Our target is a KOW domain-containing protein from Gammaproteobacteria, and the binder is an antibody Fv with a heavy chain, HC, and a light chain, LC. Structures and outcomes here are both computed: they are what a prediction model expects, and real binding may differ. Residues are numbered straight along each chain as shown.

The target: MEKEFYEGNRSKTMPFVINDTVEITFGPAEGKLAVVISIDPNELSMSYLVEQGDGSGDLVIEAKHLKLI

The starting design, HC then LC: VH: QVQLVQSGAEVKKPGSSVKVSCKASGYSLTNFYINWVRQAPGQGLEWIGQINLGNGKTNYNAKFQGRVTITVDKSTTTAYMELSSLRSEDTAVYFCAGHRKSKVLAFLTYWGQGTTVTVSS VL: DIQMTQSPSSLSASVGDRVTITCKASQDIGKNLAWYQQKPGKAPKFLIYYASYLRWGVPDRFSGSGSGTDFTLTISSLQPEDFATYFCQQYKSLPYTFGQGTKLEIK

Predicted starting complex, target first:
Amino acid sequence: MEKEFYEGNRSKTMPFVINDTVEITFGPAEGKLAVVISIDPNELSMSYLVEQGDGSGDLVIEAKHLKLI
Amino acid sequence: QVQLVQSGAEVKKPGSSVKVSCKASGYSLTNFYINWVRQAPGQGLEWIGQINLGNGKTNYNAKFQGRVTITVDKSTTTAYMELSSLRSEDTAVYFCAGHRKSKVLAFLTYWGQGTTVTVSS
Amino acid sequence: DIQMTQSPSSLSASVGDRVTITCKASQDIGKNLAWYQQKPGKAPKFLIYYASYLRWGVPDRFSGSGSGTDFTLTISSLQPEDFATYFCQQYKSLPYTFGQGTKLEIK
């Protein structure tokens, strides 16, 4: 699971991988571009830590609210 | 957030070398690029080269190829730029600047404070 | 190498003026263009990325536009803190290259 993320091995259970450029599709950050930098450390669901390109900080976002660019 | 902290100012003689450090701190730096950019007094910005902190791969501006070596110490997440055969024209502020691997977001996001290098007899 | 031609090289303006700075790439760079602001004695700071996206906290009076080879930075109503040097930069391909800068001065 963590290995496939860091090795860039995309799958149905790992829809995003390290360094993916994404668009946020829901919430206050909707429309912003970001880079996927980690799997969610809290294990709540299929979620990722993303670094927002505008410098506003890092966010935990569910996979269903991310779109690969 | 990523922070970049550079080594202090240097005064050098022509023909010598200078080695400037750039320590990166922050989360998830495995595919993070440190770029070196210089600015001569009253002049614009010039890209020297870059290094990937995770794998140590480099790219150089052809203008500096043969005089510049960029390295990384992965244990301290510190990049180094060494410029040899210094001339007075190399007098500049040297910045490190960083970004993550991305097709869209690979602009220079994070900047060090700059290191002044003065080359004089 | 992709050359970036920025104009004007310097500009004198008054508080409240509308300012336009242009940047032309020698090759198609899509939207892989950033704008930086630099104040004396400081490192540059990104303002705009991907041609038109603003850094968080940058006032709405700043805007960027363009695609391909022709790009514009606009300040709609100049404020005292906006007097600085502005650079464009392409990040489509290596080597990264910058415009020569525009020094924006108080009139």

Let's look at how it sits. In the model, the third heavy loop, CDR-H3, covers the target's strands. HC L105 packs on the target's T21, L33, A34, V35 and G53. Beside it, HC R100 makes a salt bridge with the target's E51, and HC Y110 hydrogen-bonds to that same E51. HC Y27, in CDR-H1, packs on the target's I37, S38 and L49. From the light chain, LC Y50 and LC Y53 pack on the target's L33, while LC Y49 and LC W56 hold the loop around the target's D54. This is our first working design, and each change is made on the working design of the moment.

We start with HC T109S, in CDR-H3. The threonine has no steady contact with the target. Honestly, the T109S mutant looks like an improvement, as a prediction, and we carry it forward. The serine has no steady contact either, so the contacts don't explain the gain.

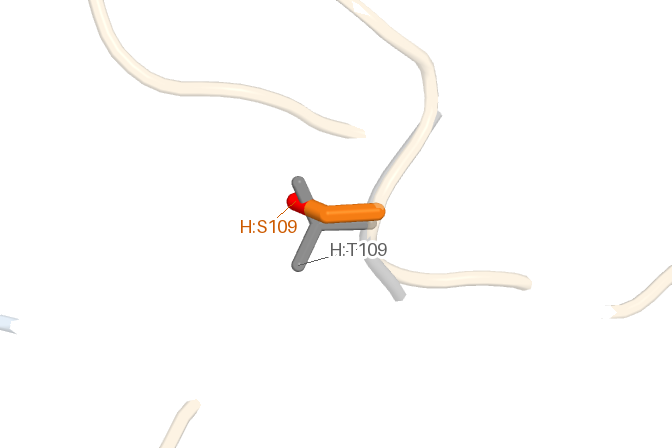
HC T109S in close-up, old side chain gray and new one orange, with no target residue (these would be blue) close enough to draw. These views use one predicted model apiece and draw its polar contacts as dashes; only those that persist from model to model count as bonds in the text.

Consider HC V104L, also in CDR-H3. The valine packs on the target's T21. Relative to the working design, the predicted affinity is neither raised nor lowered, so the mutation is not kept. L104 packs on the target's T21 and I69, and its backbone hydrogen-bonds to T21. The larger side chain probably explains the wider reach, but contacts shift elsewhere too: HC L105, for one, no longer packs on the target's G53.

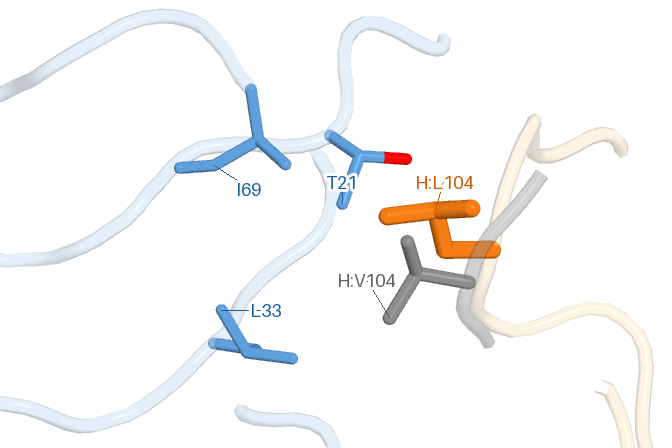
HC V104L, with the target's T21, L33 and I69.

Now four mutations together: HC Y27F/L105F/Y110S with LC R55I. We have met the three heavy-chain residues: Y27 on the target's I37, S38 and L49, with a hydrogen bond to S38; L105 in its greasy patch; Y110 on E51. LC R55, in CDR-L2, only grazes the target's D54. In this variant, the bond with the target is predicted to be much weaker than in the working design, which stays as it was. The model settles on no reliable pose, so there are no new contacts to read, and we can't say which mutation does the damage.

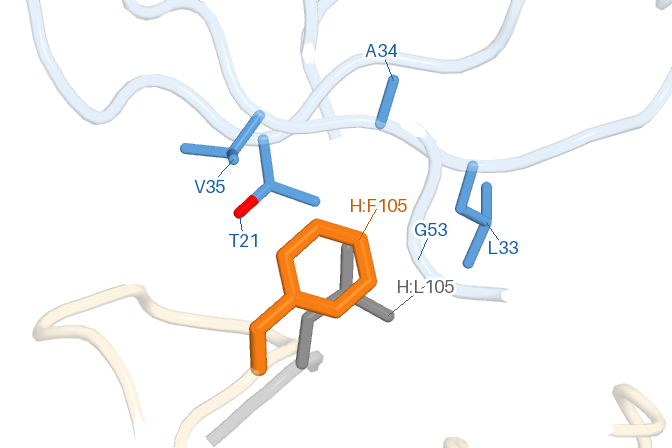
HC L105F, with the target's T21, L33, A34, V35 and G53.

Next is HC L105V by itself, at the residue that packs on the target's T21, L33, A34, V35 and G53. Variant L105V, set against the target: a large predicted loss in affinity. We don't keep it. Again no trustworthy pose comes back. Valine is just as greasy but smaller, so it likely fills this patch less well.

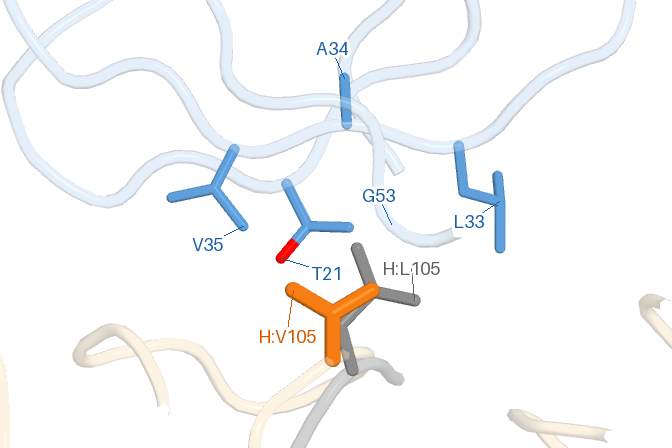
HC L105V, with the target's T21, L33, A34, V35 and G53.

Over to the light chain, and LC K92D in CDR-L3. This swaps a positive charge for a negative one at a residue with no steady contact with the target. Honestly, the K92D mutant looks like a wash in the predictions, and we leave it out. D92 makes no steady contact either, which fits a quiet position. LC Y50 does now pack on the target's L33, with no visible benefit.

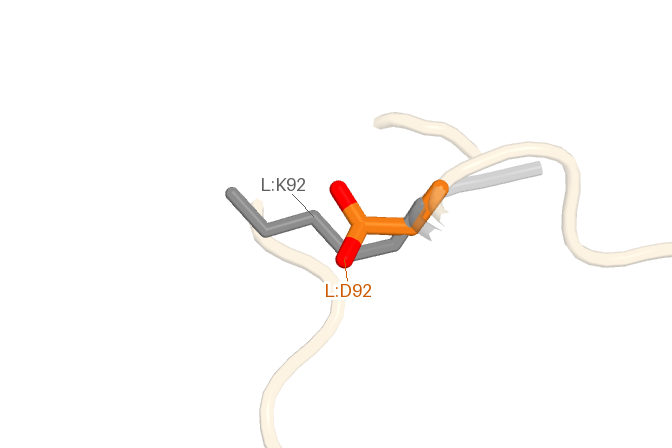
LC K92D, with no target residue close enough to draw.

Consider HC L105R, which puts a long, charged side chain where leucine packs on the target's T21, L33, A34, V35 and G53. Relative to the working design, the predicted affinity is lowered, and by a lot. The design is dropped, and the model offers no dependable pose. A positive charge is probably a poor match for a patch built largely from L33, A34 and V35.

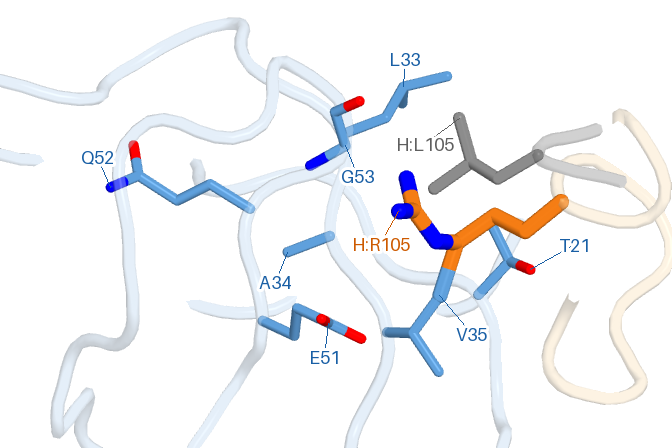
HC L105R, with the target's T21, L33, A34, V35, E51, Q52 and G53.

Now a pair in CDR-H2, HC N52L/N55D. Neither asparagine has a steady contact with the target. In this variant, the bond with the target is predicted to be stronger than in the working design, so both mutations go forward. Neither new residue touches the target steadily. Elsewhere, LC Y50 picks up packing on the target's L33, and HC S28 loses its packing on I37. Those small shifts don't clearly explain the gain, and the pair can't be split.

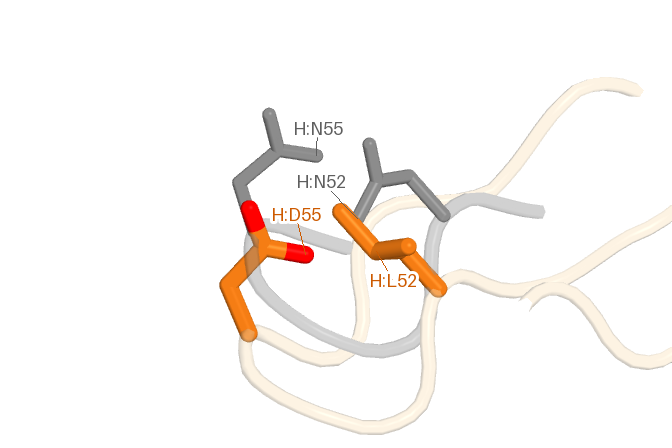
HC N52L and N55D, with no target residue close enough to draw.

Back in CDR-H3, we take HC S102G. In the working design, this serine hydrogen-bonds to the target's T21 and packs on V35. Variant S102G, set against the target: a predicted loss in affinity. The serine stays. G102 has no steady contact with the target; with no side chain, glycine can't replace what the serine's side chain offers, and that is the likely reason.

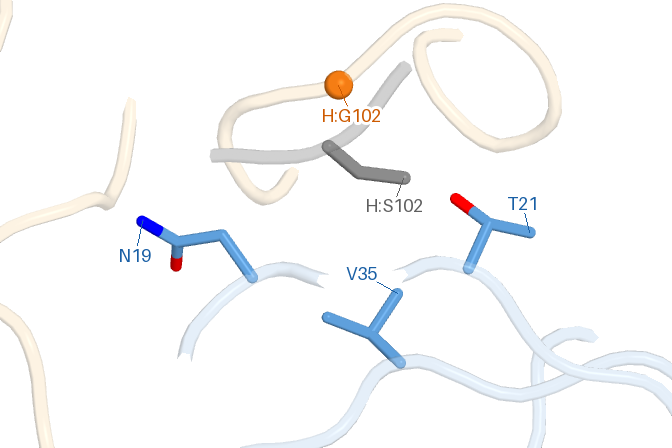
HC S102G, with the target's N19, T21 and V35.

On to LC Y53L in CDR-L2, where the tyrosine packs on the target's L33. Honestly, the Y53L mutant looks like a step backward, in prediction, and we don't keep it. Yet L53 still packs on L33, so the contact list alone doesn't explain the loss. Perhaps the broad aromatic ring simply covers L33 better than leucine does.

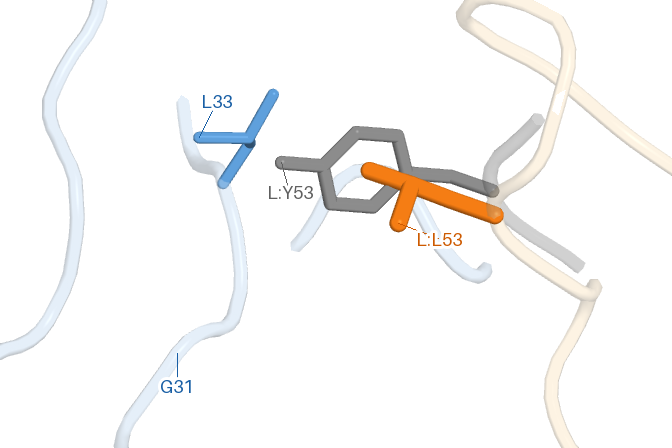
LC Y53L, with the target's G31 and L33.

Consider LC Y50L/R55K, two more changes in CDR-L2. Y50 packs on the target's L33, and R55 grazes D54. Relative to the working design, the predicted affinity is lowered by a wide margin, so neither is kept. L50 now only brushes L33, while K55 grazes D54 much as the arginine did. Losing the aromatic ring at 50 is the likelier cause, though the two mutations were not separated.

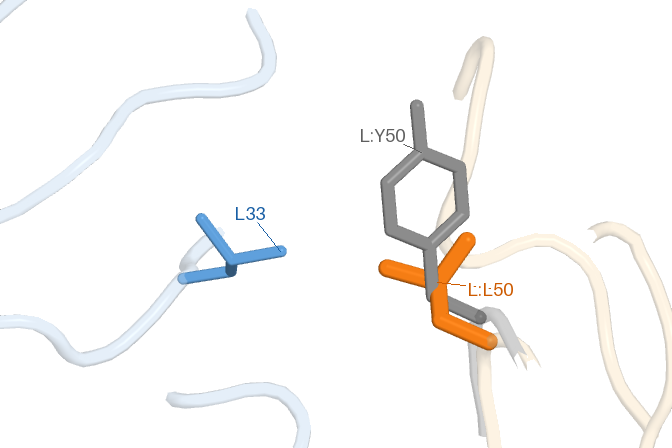
LC Y50L, with the target's L33.

The next design returns to HC V104L and adds LC N32L/S52T/S93D, one mutation in each light-chain CDR. HC V104 packs on the target's T21; the three light-chain residues have no steady contact. In this variant, the bond with the target is predicted to be stronger than in the working design, and all four mutations go forward. HC L104 packs on the target's T21 and I69, with a backbone hydrogen bond to T21. The light-chain newcomers still touch nothing steadily. The extra greasy contact may help, but V104L alone made no difference earlier, so the credit belongs to the group.

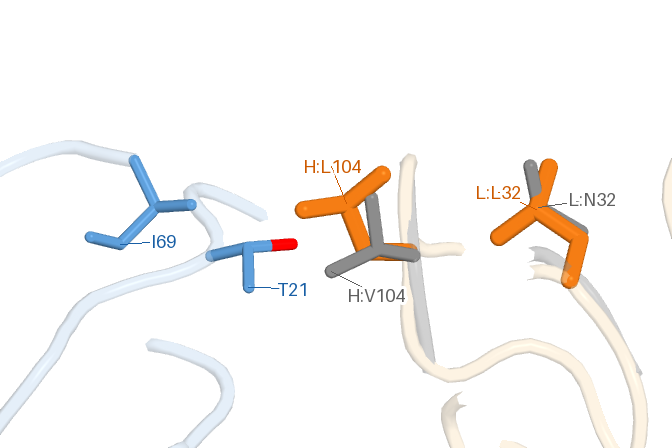
HC V104L and LC N32L, with the target's T21 and I69.

Now four in the heavy chain, HC Y27N/L104Q/L105V/Y110N. Y27 hydrogen-bonds to the target's S38 and packs on S38 and L49. L104 sits on T21 and I69, L105 on T21, L33, A34 and V35, and Y110 on E51, with a hydrogen bond. Variant Y27N/L104Q/L105V/Y110N, set against the target: a large predicted loss in affinity. The working design stands. N27 now hydrogen-bonds to the target's D58, and Q104 bonds to T21 while still packing on T21 and I69. But V105 keeps only V35, and N110 has no steady contact. The lost packing probably outweighs the new polar bonds, though no single mutation can be blamed.

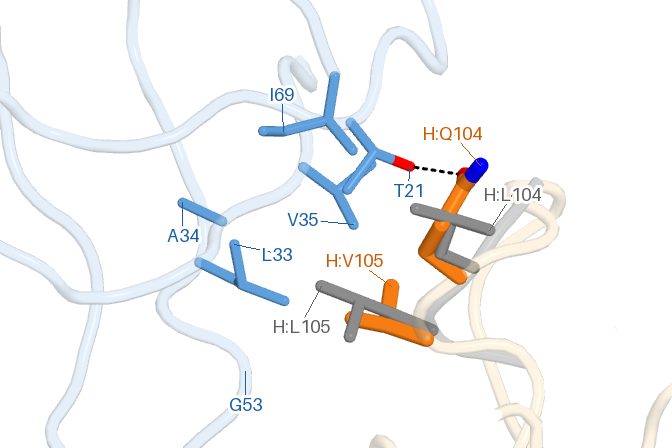
HC L105V and L104Q, with the target's T21, L33, A34, V35, G53 and I69.

Here is LC W56Y, in CDR-L2. The tryptophan packs on the target's D54 and S56, and its backbone hydrogen-bonds to the backbone of D54. Honestly, the W56Y mutant looks like a wash, as predicted, and we keep the tryptophan. Y56 makes the same contacts, so either aromatic residue seems to serve here.

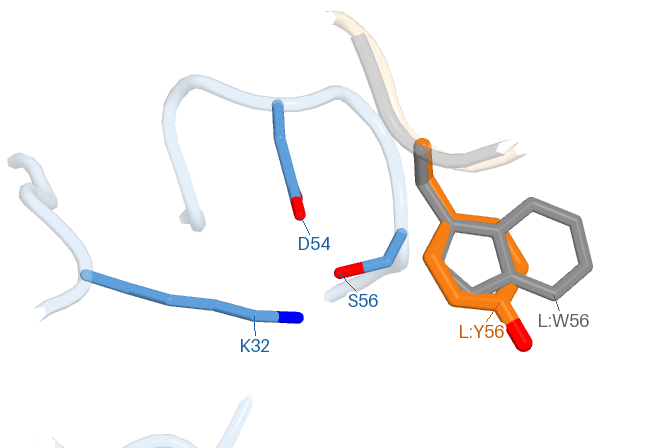
LC W56Y, with the target's K32, D54 and S56.

Consider HC R100K/L104S/Y110R with LC Y49N. R100 packs on the target's V35, I37 and E51 and forms the salt bridge with E51. L104 covers T21 and I69, and Y110 bonds to E51. LC Y49 packs on G53 and D54 and hydrogen-bonds to the backbone of D54. Relative to the working design, the predicted affinity is lowered, heavily, and nothing is kept. With no reliable pose, we can't see what replaces those contacts. Several anchors change at once, so the cause stays open.

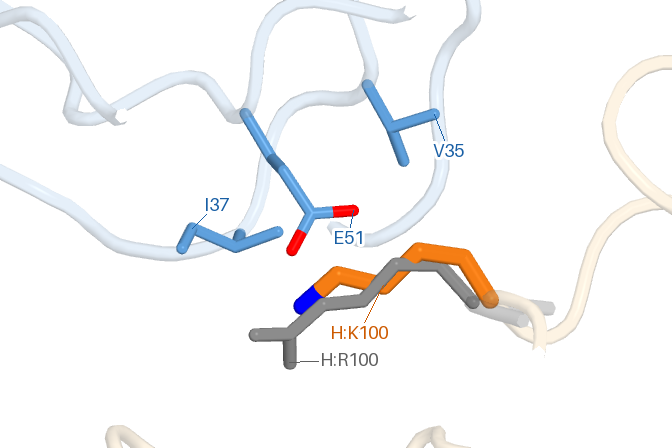
HC R100K, laid onto the earlier design's pose, with the target's V35, I37 and E51.

Next, HC Y27F/Y110S with LC Y53F/L54Y. Y27 bonds to the target's S38 and packs on S38 and L49; Y110 bonds to and packs on E51; LC Y53 packs on L33; LC L54 grazes D54. In this variant, the bond with the target is predicted to be weaker than in the working design, which we keep. F27 packs on I37, S38 and L49 but loses the hydrogen bond, and S110 has no steady contact. F53 still packs on L33, and Y54 still grazes D54. The lost polar contacts with S38 and E51 are the likely weak points, taken together.

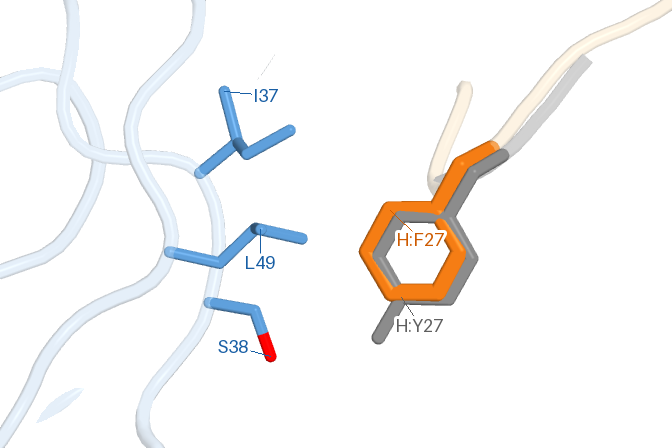
HC Y27F, with the target's I37, S38 and L49.

Another group is HC S28W/N31D with LC Y49N/Y53L. S28 grazes the target's I37, and N31 packs on N19. LC Y49 packs on G53 and D54 and bonds to D54's backbone, while LC Y53 packs on L33. Variant S28W/N31D/Y49N/Y53L, set against the target: a large predicted loss in affinity. None of it is kept. W28 packs on the target's Y6 and I18, and D31 hydrogen-bonds to N19. But N49 keeps just a hydrogen bond to the backbone of G53, and HC L105 no longer packs on T21. New contacts at the edge don't seem to repay the losses, whichever mutation causes them.

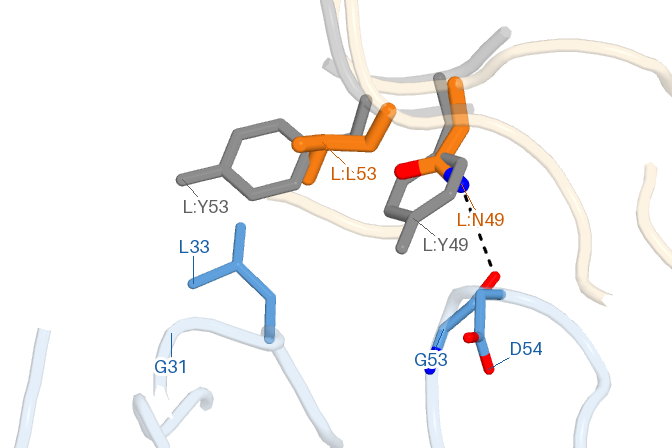
LC Y49N and Y53L, with the target's G31, L33, G53 and D54.

Then we have HC L105P/Y110F. L105 packs on the target's T21, L33, A34 and V35, and Y110 hydrogen-bonds to and packs on E51. Honestly, the L105P/Y110F mutant looks like a big step backward in the predictions, and it is dropped. No dependable pose emerges. Proline is a smaller, more rigid stand-in for leucine, and phenylalanine can't make tyrosine's side-chain hydrogen bond; either could contribute.

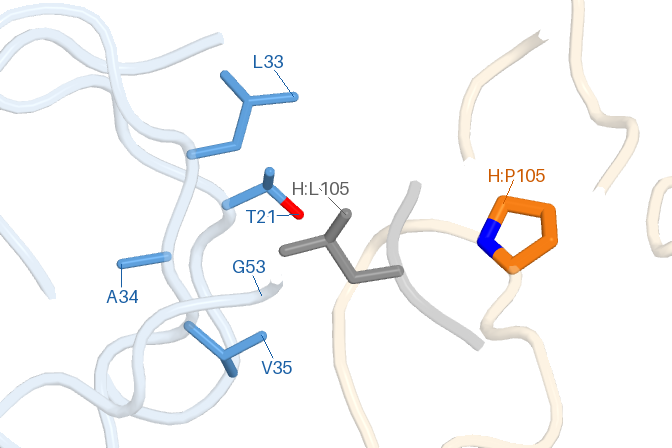
HC L105P, laid onto the earlier design's pose, with the target's T21, L33, A34, V35 and G53.

So the overall best is the working design as it stands, with HC N52L/N55D/V104L/T109S and LC N32L/S52T/S93D. It is predicted to bind far better than the start.

The final design, HC then LC: VH: QVQLVQSGAEVKKPGSSVKVSCKASGYSLTNFYINWVRQAPGQGLEWIGQILLGDGKTNYNAKFQGRVTITVDKSTTTAYMELSSLRSEDTAVYFCAGHRKSKLLAFLSYWGQGTTVTVSS VL: DIQMTQSPSSLSASVGDRVTITCKASQDIGKLLAWYQQKPGKAPKFLIYYATYLRWGVPDRFSGSGSGTDFTLTISSLQPEDFATYFCQQYKDLPYTFGQGTKLEIK

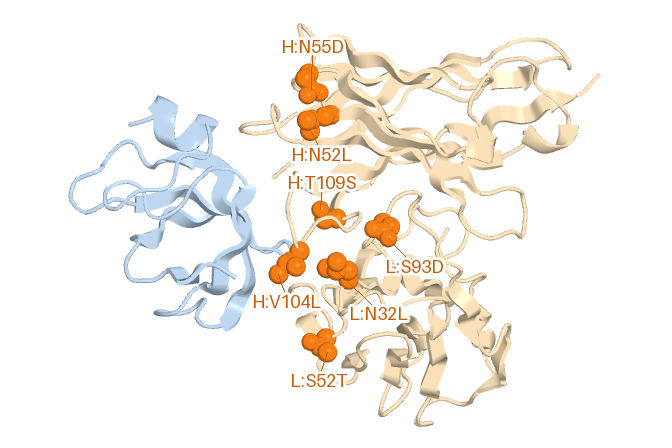
The whole final complex, target pale blue and binder pale orange, with the side chains that differ from the start as orange spheres.

What does this target want from a binder? The predictions favor, above all, a leucine at HC 105, set against the target's T21, L33, A34 and V35. Valine and arginine each lose badly there on their own, and phenylalanine and proline do so in company. So avoid charge there, and avoid changing the size or shape of that side chain.

Around it, the predictions favor a small polar serine at HC 102, facing T21 and V35. At HC 104 a greasy leucine is at least tolerated, while polar replacements appear only in groups that lose. The target's negative E51 is met by HC R100 and HC Y110, and S38 by HC Y27. Every group that alters any of these three loses, which argues for keeping them, though none was tested alone.

On the light chain, the target's L33 seems to want aromatic rings from LC Y50 and Y53. Leucine at 53 loses by itself; leucine at 50 loses alongside another change. Near D54, LC 56 accepts tryptophan or tyrosine, and LC Y49 looks worth keeping, though it too changed only in groups.

Finally, some predicted gains come from residues that never touch the target, such as HC T109S and the HC N52L/N55D pair. The contacts don't tell us why, so positions like these are better explored by trial than by reasoning from the interface.